# What does this face of nicotinamidase ask of a two-helix minibinder?

Picture a phenylalanine on a helix of the target, its aromatic ring within reach of both helices of a small designed protein. The target is nicotinamidase from an unclassified member of the Klosneuvirinae, and the binder is a 63-residue minibinder. Every structure and binding effect described here is computed, not measured.

Target sequence: MNPGMGVIHNMKNGALIIMDMQNDFCVGGPISHEKSLEIIPLINKLRDEFKYIFLTRKLYQENHSSFRNYGGKMHEHCVKDTYGSNFNPYLNITPNDMVITRGTLQKFDSNSAFYDADDIRKETNFHHLLQINGIHELYFCGIGMDSSIFATVLDAINLKYKCYVYQECVAYSNKSIYEKYTMYLESVGVKFI

Starting binder: MTEKEKKEEFLKDLEELKEEFEEEYDENKDDDDSADQTYMMLTFTLKMEKKLKEDLKEFKEEE

In silico complex, binder last:
Amino acid sequence: MNPGMGVIHNMKNGALIIMDMQNDFCVGGPISHEKSLEIIPLINKLRDEFKYIFLTRKLYQENHSSFRNYGGKMHEHCVKDTYGSNFNPYLNITPNDMVITRGTLQKFDSNSAFYDADDIRKETNFHHLLQINGIHELYFCGIGMDSSIFATVLDAINLKYKCYVYQECVAYSNKSIYEKYTMYLESVGVKFI
Amino acid sequence: MTEKEKKEEFLKDLEELKEEFEEEYDENKDDDDSADQTYMMLTFTLKMEKKLKEDLKEFKEEE
Repeated sequence: MNPGMGVIHNMKNGALIIMDMQNDFCVGGPISHEKSLEIIPLINKLRDEFKYIFLTRKLYQENHSSFRNYGGKMHEHCVKDTYGSNFNPYLNITPNDMVITRGTLQKFDSNSAFYDADDIRKETNFHHLLQINGIHELYFCGIGMDSSIFATVLDAINLKYKCYVYQECVAYSNKSIYEKYTMYLESVGVKFI
Repeated sequence: MTEKEKKEEFLKDLEELKEEFEEEYDENKDDDDSADQTYMMLTFTLKMEKKLKEDLKEFKEEE
């Protein structure tokens, strides 16, 4: 028996979903989230408890309609082929991690990892990858508890996944939103651990 | 509480947040970084409000 097979590993049953750990959302970026750097070492330890790791990201075209130069109201961020769209360099990533990309169409946006364009319900491959791997329990961490994490967890519940959020491993930008959203998610069955 | 009632209470929370962000946005327009973040939150709140109102239309027996 090799050493790895001789030790019973208590892996979580399900997947770790690491949301939007991109430079433009981190402290120092144009859309800064407090605690975004502080949670990185916690997430790096947490991933060792899971066989399945998903990394989500926003990846906009440079001419996305939400940007000021193209008729929107937002500062440019998470633009493809930029440092801002890259995962933070201190985040551990392995070749086996599954990357979920959204927001790729010029005229549409998405807050949920389940949709590339949520207004027109154009799906990512997230749900498909979860199903073919037999994953029914989702554990969330990362950036956007007051936005992308909330939207993704809500969709996951509607798709009948059992959802957990690592409360010490999420970052947000607005405490009032965070408090209201966590209260609602708890009320509909999400467990904050 | 019922699922409908939970959604109705959350909708009230979203309406309160929307008003808060509209005020905060007006106060912070001259600071681009603060204005961007507040606008993103307002936009997200509006999207969630729309989604929740659509979900509530499906509850016929509570009418």

That phenylalanine is the target's Phe150. In the starting model, the binder's Phe10 (helix 1), Phe44 and Met48 (both helix 2) pack against it, and the target's Tyr181 and Tyr184 add further rings nearby. Around this nonpolar patch the site is charged: the target offers basic Arg68, Lys73 and Lys180, and acidic Asp118, Asp119 and Asp155.

All the changes below are in the binder. A mutant predicted to bind better than the best design so far replaces it; otherwise its changes are dropped.

## p.Glu16Asp + p.Gln37Glu

What happens if Glu16 on helix 1 keeps its charge but gets shorter, while Gln37 on helix 2 gains a charge?

Result: computed binding holds about level, and the starting design stays. Glu16 loses its salt bridge with the target's Lys180, and residue 37 loses its hydrogen bond to the backbone of Ser32. Asp13 also pairs with Lys180, which may soften the first loss.

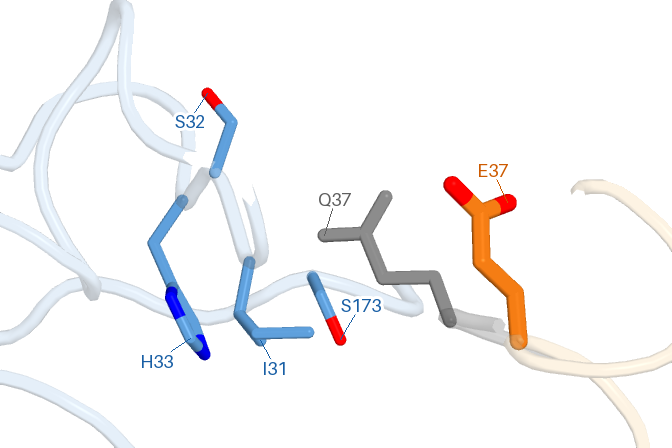
The change p.Gln37Glu, with the old side chain in gray, the new one in orange and the target's Ile31, Ser32, His33 and Ser173 in blue. Each close-up shows one of several predicted models, with close polar atoms joined by dashes; the text follows the consensus of the predictions, so the two can differ.

## p.Phe10Tyr + p.Tyr39Arg

Can Phe10 on helix 1 take on a hydroxyl while Tyr39, at the start of helix 2, becomes a positive arginine?

Result: this mutant scores far below the best design so far, and both changes are dropped. Phe10 had packed on the target's Phe150, Tyr181 and Tyr184, and Tyr39 on Lys73 and Met74. The mutant gives no reliable model of the complex, so its new contacts can't be read. Placing arginine near Lys73 sets like charges together, which may contribute.

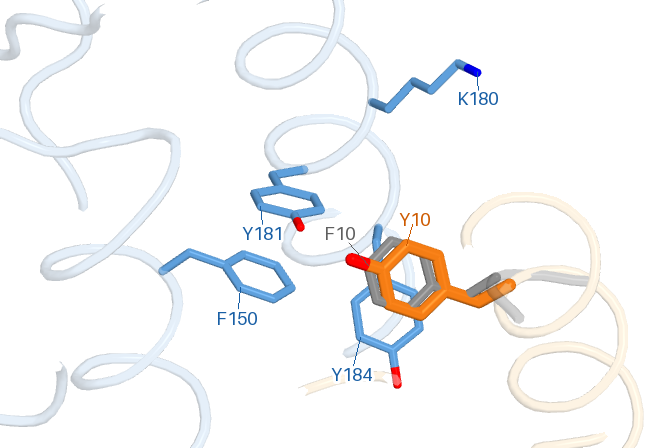
The change p.Phe10Tyr, shown with the target's Phe150, Lys180, Tyr181 and Tyr184.

## p.Met40Phe + p.Thr45Phe

Does helix 2 gain from two more aromatic rings, at positions 40 and 45?

Result: there is essentially no change in computed binding, and the starting design stays. Phe40 keeps Met40's packing on the target's Ile31 and Met74 and adds Ser147. Phe45 packs on Ile177, where Thr45 made only slight contact with Tyr181. Asp32 and Lys47 also gain salt bridges, with Arg68 and Asp119, and Met48 reaches Ala151. The contacts don't explain why these additions bring no gain.

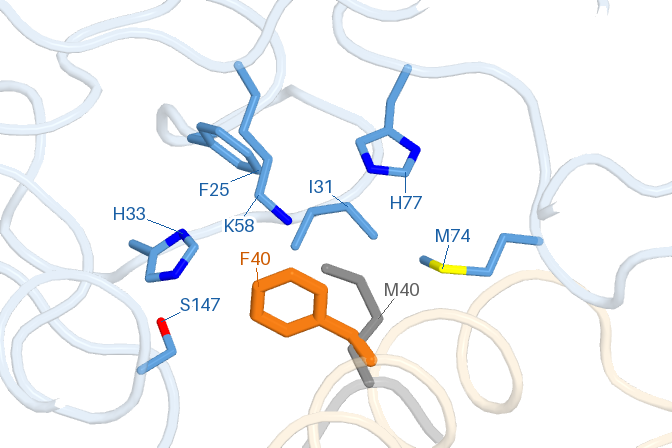
The change p.Met40Phe, shown with the target's Phe25, Ile31, His33, Lys58, Met74, His77 and Ser147.

## p.Phe21Asn + p.Tyr39Asp

What if two aromatic residues, Phe21 on helix 1 and Tyr39 on helix 2, both become small and polar?

Result: the pair is predicted to weaken binding, so neither change is kept. Phe21 had packed on the target's Asn174 and Ile177; Asn21 only grazes them. Asp39 still packs on Lys73 but loses Met74. A new salt bridge from Lys47 to Asp119 doesn't make up the difference. Smaller, more polar side chains probably cover the nonpolar Ile177 and Met74 less well, though the two effects can't be separated.

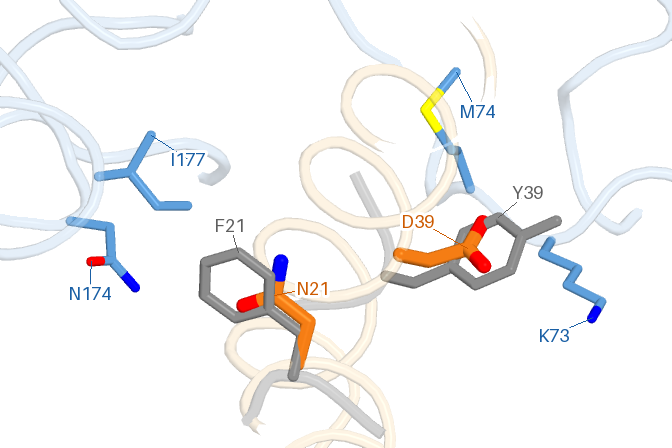
The changes p.Tyr39Asp and p.Phe21Asn, shown with the target's Lys73, Met74, Asn174 and Ile177.

## p.Ala35Ser + p.Met41His

Would helix 2 do better with more polar side chains at positions 35 and 41?

Result: computed binding goes up, and this mutant becomes the best design so far, with both changes carried forward. Ala35 had no steady contact; Ser35 hydrogen-bonds to the target's Arg68. Met41 had packed on Ser173, Asn174 and Ile177. His41 keeps the last two, adds Asp146 and hydrogen-bonds to Ser173. Asp32 and Lys47 gain salt bridges with Arg68 and Asp119, and Asp36 packs on Met74. Polar groups plausibly suit these polar neighbors, but the pair shares the credit.

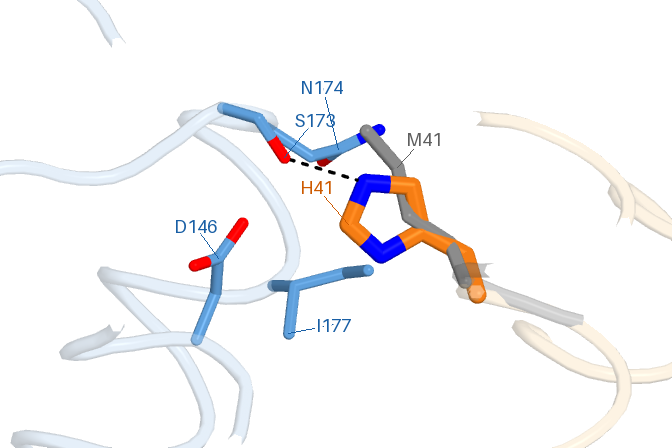
The change p.Met41His, shown with the target's Asp146, Ser173, Asn174 and Ile177.

## p.Leu14Ser + p.Met40Lys

Can two nonpolar positions, Leu14 on helix 1 and Met40 on helix 2, turn polar?

Result: the mutant scores far below the best design so far and is set aside. Leu14 had packed on the target's Tyr181, and Ser14 has no steady contact. Met40 had packed on Ile31 and Met74; Lys40 gives them up for a hydrogen bond to His33. Losing nonpolar contact on both helices is a likely reason, with the shares unknown.

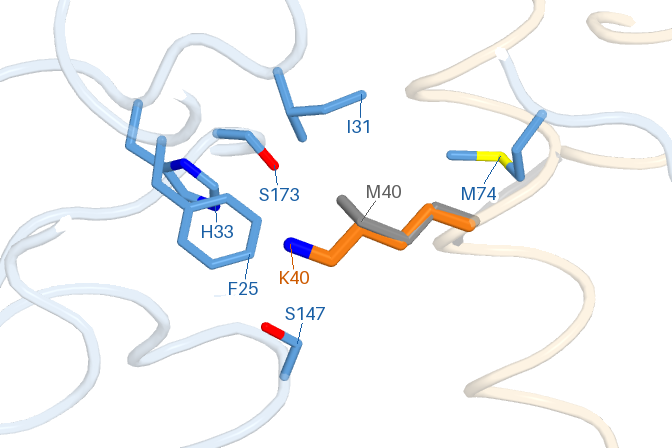
The change p.Met40Lys, shown with the target's Phe25, Ile31, His33, Met74, Ser147 and Ser173.

## p.Lys7Ala + p.His41Asn

How much depends on the long Lys7 near the start of helix 1, and on the ring of His41?

Result: computed binding goes down, and Lys7 and His41 remain. In this model Lys7 only lightly touches the target's Tyr184, and Ala7 does the same. Asn41 keeps Ile177 but loses Asp146, Asn174 and the hydrogen bond to Ser173. Phe21 gains Asn174 and Lys51 gains Leu154. Asparagine's smaller size may limit its reach, but the pair doesn't prove that position 41 is the cause.

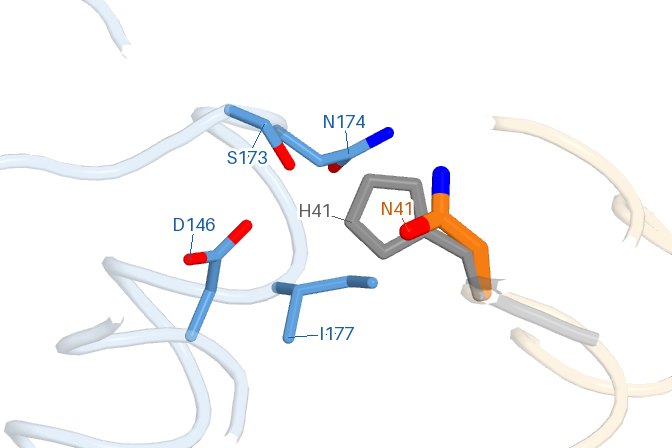
The change p.His41Asn, shown with the target's Asp146, Ser173, Asn174 and Ile177.

## p.Asp13Asn + p.Tyr39Asp

What if Asp13 on helix 1 loses its charge while Tyr39 on helix 2 gains one?

Result: this combination is predicted to weaken binding by a large margin, and it is dropped. Asn13 still packs on the target's Lys180 but no longer forms the salt bridge. Asp39 keeps Lys73 and again loses Met74, while Phe21 gains Asn174. These modest shifts don't account for so large a drop.

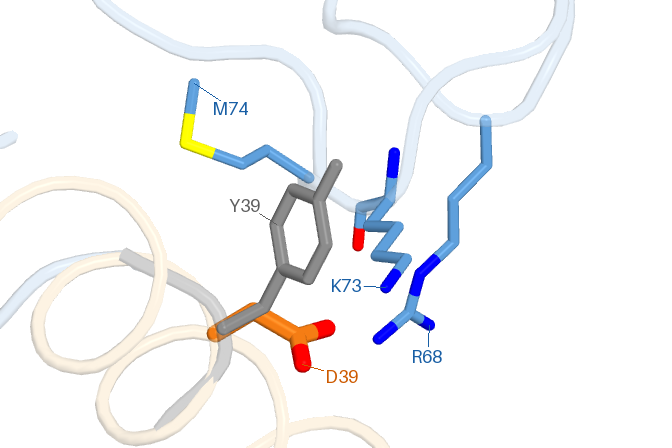
The change p.Tyr39Asp, shown with the target's Arg68, Lys73 and Met74.

## p.Leu14Trp + p.Tyr25His

If a serine is one extreme at position 14, what does a bulky tryptophan do there, with histidine replacing Tyr25 at the end of helix 1?

Result: far below the best design so far, which stays as it is. Leu14 had packed on the target's Tyr181, and Tyr25 had lightly touched Lys73. No trustworthy arrangement emerges for the mutant, so neither new contact can be judged. Tryptophan may simply be too large for leucine's place.

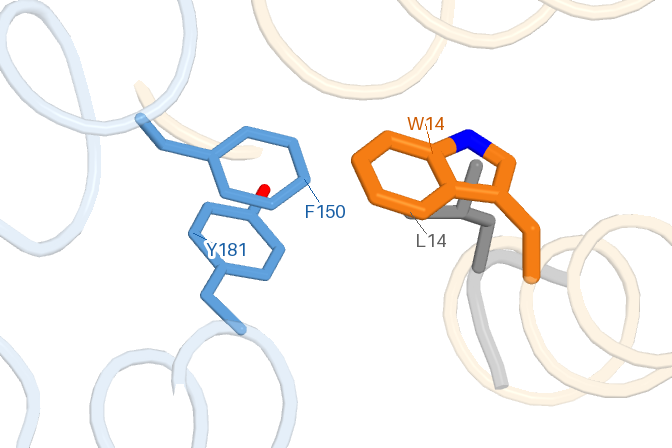
The change p.Leu14Trp, shown with the target's Phe150 and Tyr181.

## p.Phe10Met + p.Tyr39Arg

Can a flexible, nonpolar methionine stand in for Phe10 on helix 1, with arginine again at position 39?

Result: computed binding goes down, and the changes are not kept. The binder shifts on the target. Met10 packs on Met183 and Tyr184, giving up Phe150 and Tyr181, and Arg39 has no steady contact. Lys6 loses Ser187 and Asp13 loses Lys180, while Lys7 hydrogen-bonds to the backbone of Ser187, Asp33 pairs with Arg68, and Met40 packs on Asn111. Methionine has no aromatic ring to offer the target's rings, a possible reason among several.

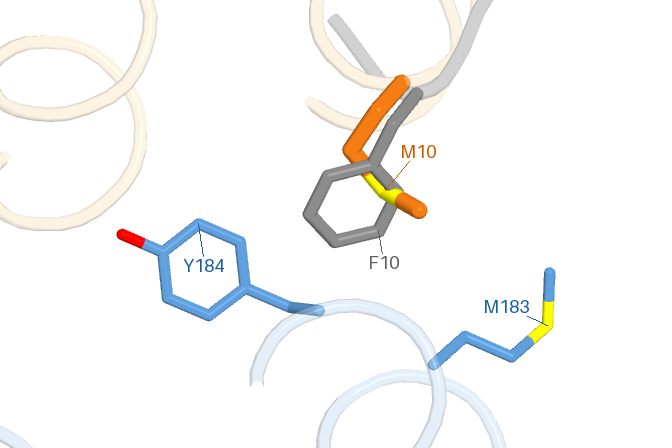
The change p.Phe10Met, with the old binder laid onto the new pose, beside the target's Met183 and Tyr184.

## p.Phe10Arg + p.Leu52Asn

What if position 10 carries a positive charge, and Leu52, late in helix 2, becomes polar?

Result: the mutant scores far below the best design so far, and both changes are dropped. Phe10's packing on the target's Phe150, Tyr181 and Tyr184 has no dependable counterpart, because the complex can't be modelled with confidence. Leu52 had no steady target contact to lose. A charged side chain probably suits a nonpolar, ring-rich patch poorly.

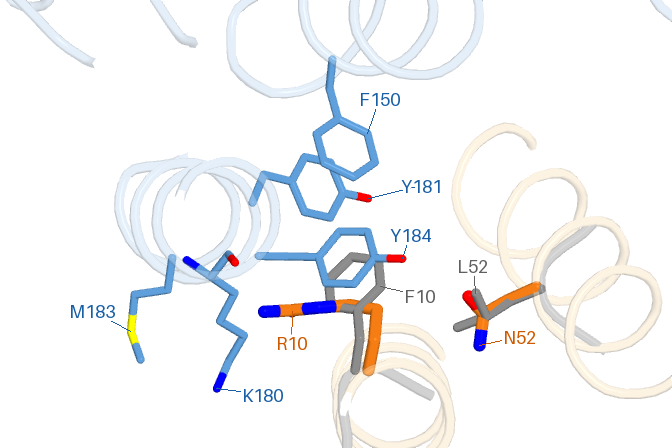
The changes p.Phe10Arg and p.Leu52Asn, with the variant laid onto the earlier design's pose, beside the target's Phe150, Lys180, Tyr181, Met183 and Tyr184.

## p.Asp13Glu + p.His41Lys

Does it matter if Asp13 gets longer and His41 becomes a lysine?

Result: computed binding is about the same, so the best design so far stays. Glu13 only grazes the target's Lys180, losing the salt bridge. Lys41 keeps Ile177 but loses Asp146, Asn174 and the hydrogen bond to Ser173. Elsewhere, Leu17 loses Ile177 and Gln37 loses the backbone of Ser32. Asp32 trades its salt bridge with Arg68 for packing and a hydrogen bond from its own backbone, and Met48 gains Ala151. The contacts alone don't explain how the balance holds.

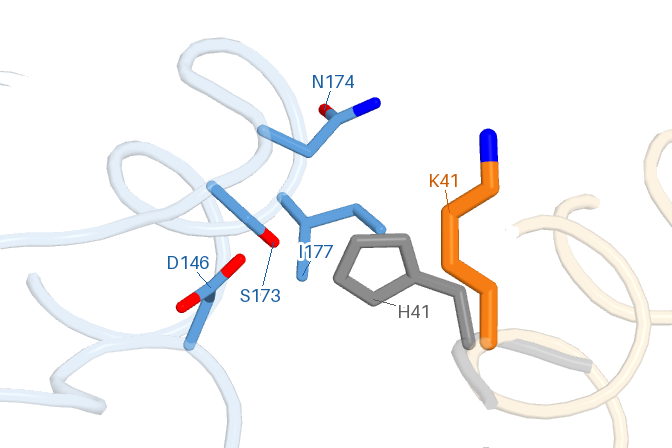
The change p.His41Lys, shown with the target's Asp146, Ser173, Asn174 and Ile177.

## p.Asp13Tyr + p.Tyr25Trp

What if helix 1 gives up the charge at position 13 for a ring, and carries a larger ring at position 25?

Result: this mutant scores above the best design so far and takes its place, carrying both changes forward. Tyr13 loses the salt bridge with the target's Lys180 but packs on both Lys180 and Tyr181. Trp25 packs on Lys73, which Tyr25 only lightly touched. Met48 gains Ala151, while Leu17 loses Lys180 and His41 loses Asn174. The larger aromatic side chains probably cover more of the target, but the gain belongs to the pair.

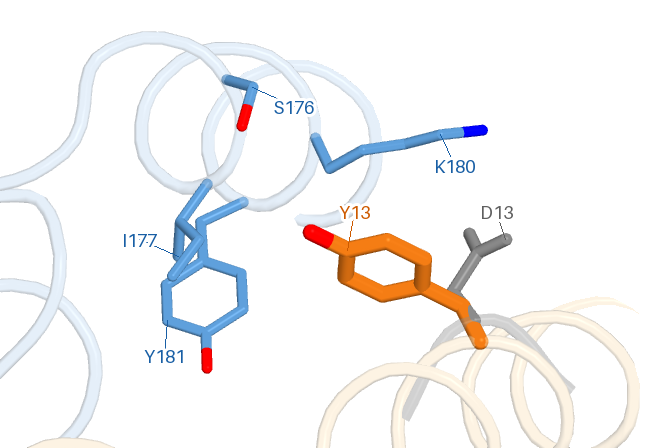
The change p.Asp13Tyr, shown with the target's Ser176, Ile177, Lys180 and Tyr181.

## p.Tyr39Leu + p.Phe44Asn

On helix 2, can leucine replace Tyr39 while Phe44 becomes a small polar asparagine?

Result: the pair is predicted to weaken binding, and neither change is kept. Leu39 still packs on the target's Lys73 and Met74. Phe44 had packed on Asn111, Ser147, Phe150, Ala151 and Tyr181; Asn44 leaves only a hydrogen bond to Asn111. Met48 gains Leu154 and Met40 loses Met74. Asparagine likely can't replace a nonpolar ring beside Phe150 and Tyr181.

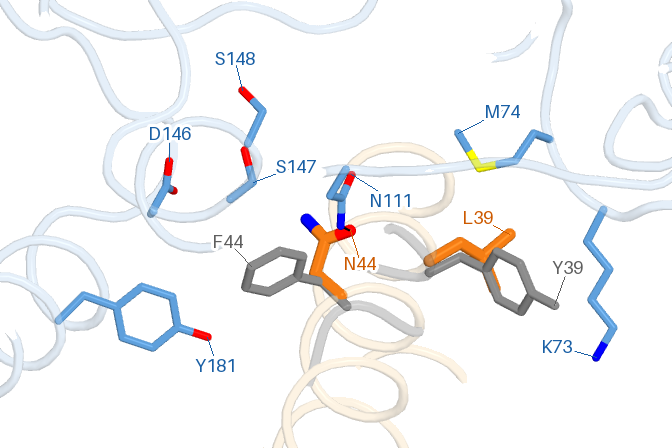
The changes p.Phe44Asn and p.Tyr39Leu, shown with the target's Lys73, Met74, Asn111, Asp146, Ser147, Ser148 and Tyr181.

## p.Gln37Leu + p.Lys47Gln

Are the polar Gln37 and the charged Lys47, both on helix 2, essential?

Result: computed binding barely moves, and the best design so far stays. Leu37 packs on the target's Ser173 but loses the hydrogen bond to the backbone of Ser32. Gln47 gives up salt bridges with Asp118 and Asp119, keeping slight contact there and with Asn111. Lys50 forms a new salt bridge with Asp119, which may compensate.

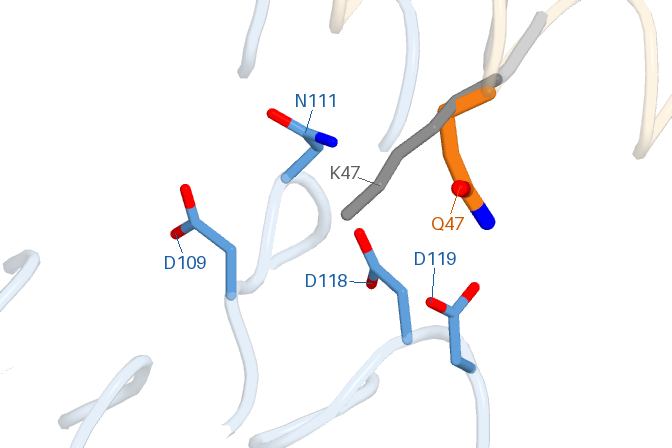
The change p.Lys47Gln, shown with the target's Asp109, Asn111, Asp118 and Asp119.

## p.Phe10Tyr + p.Leu14Met

Are gentle swaps on helix 1, tyrosine at position 10 and methionine at position 14, tolerated?

Result: computed binding goes down, and Phe10 and Leu14 stay. Yet Tyr10 still packs on the target's Phe150, Tyr181 and Tyr184, and Met14 still packs on Tyr181. Met48 loses Ala151 and His41 gains Asp146. The contacts don't clearly explain the drop.

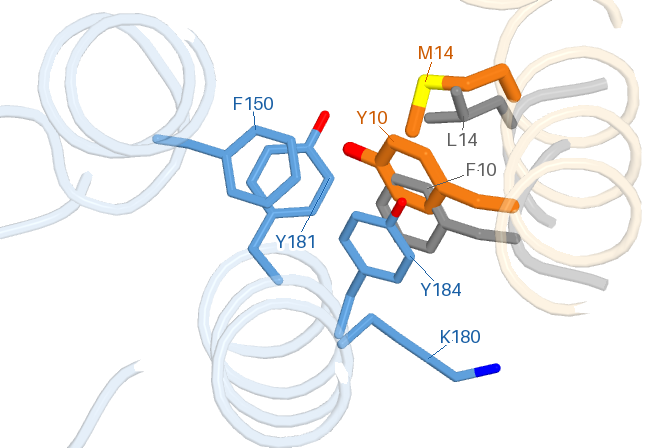
The changes p.Phe10Tyr and p.Leu14Met, shown with the target's Phe150, Lys180, Tyr181 and Tyr184.

## p.Lys7Ile + p.Tyr39Asp

What if Lys7 on helix 1 becomes nonpolar, while Tyr39 is once more aspartate?

Result: the mutant scores below the best design so far and is dropped. Lys7 now hydrogen-bonds to the target's Tyr184, and Ile7 only grazes it. Asp39 keeps Lys73 but loses Met74, and Asp36 loses its hydrogen bond to the backbone of His75. Isoleucine's side chain can't hydrogen-bond, a plausible part of the loss.

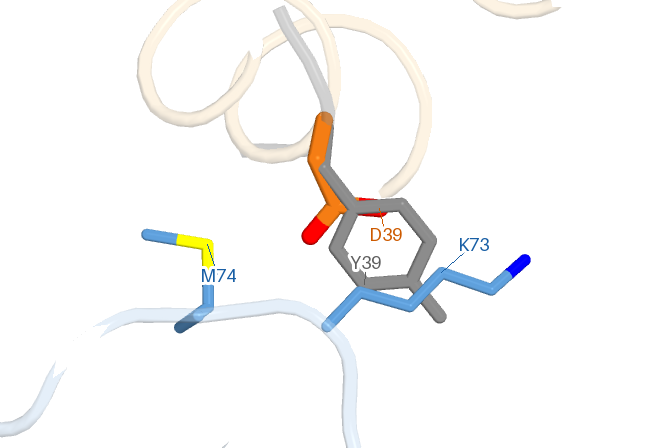
The change p.Tyr39Asp, shown with the target's Lys73 and Met74.

## p.Phe44Lys + p.Asp55Ser

Can Phe44 on helix 2 become a long, charged lysine, with Asp55 further along trimmed to serine?

Result: computed binding goes down by a large margin, and both changes are dropped. Lys44 still packs on the target's Asn111 and Ser147 but loses Phe150, Ala151 and Tyr181. Asp55's slight contact with Asn158 disappears, and Met48 gains Leu154. A charge probably fits poorly beside those nonpolar and aromatic residues.

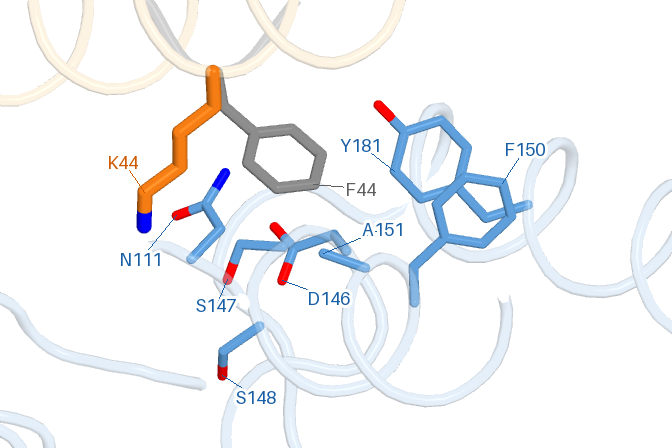
The change p.Phe44Lys, shown with the target's Asn111, Asp146, Ser147, Ser148, Phe150, Ala151 and Tyr181.

## Where the design ends up

The overall best carries p.Asp13Tyr + p.Tyr25Trp + p.Ala35Ser + p.Met41His, and is predicted to bind far better than the starting design.

Final binder: MTEKEKKEEFLKYLEELKEEFEEEWDENKDDDDSSDQTYMHLTFTLKMEKKLKEDLKEFKEEE

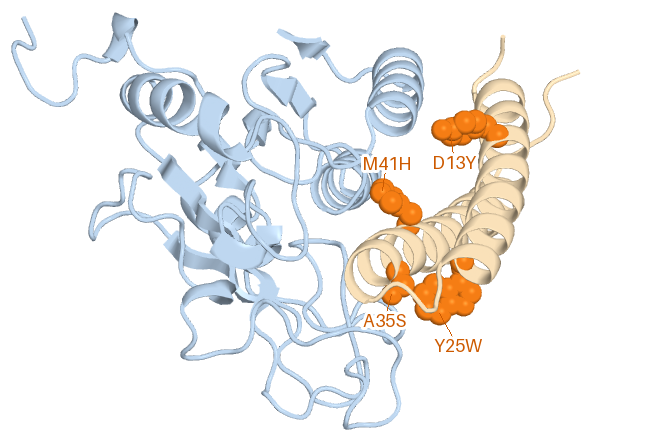
The whole final complex, with the target in pale blue, the binder in pale orange and the side chains that differ from the start as orange spheres.

## What this target wants from a binder

The predictions favor a nonpolar, largely aromatic core. Phe10 and Phe44 meet the target's Phe150 and Tyr181, and every replacement tried at either position comes with lower computed binding. Leu14 follows the same pattern: serine, methionine and tryptophan all accompany losses, so a mid-sized nonpolar side chain looks best. Since each was tested with a partner, these are strong hints, not isolated proofs.

Around that core, rings help at the edges. Tyr39 sits by Lys73 and Met74, and its aspartate, arginine and leucine versions all fall in losing pairs. Tyr13 and Trp25 arrive together in a gain. Position 40 accepts methionine or phenylalanine, while lysine appears in a large loss.

Polar side chains suit the neighborhood of Arg68 and Ser173, where Ser35 and His41 arrive together in a gain. Position 41 also tolerates lysine in a level pair, so histidine's exact contacts may not be essential. Positions 16, 37 and 47 look forgiving, as their changes occur only in level pairs.

What to avoid, then, is charge or small polar groups in the aromatic core, and excess bulk at position 14. It also seems unwise to judge a change by its contacts alone: some pairs gain contacts without improving, and one keeps its main contacts and still falls.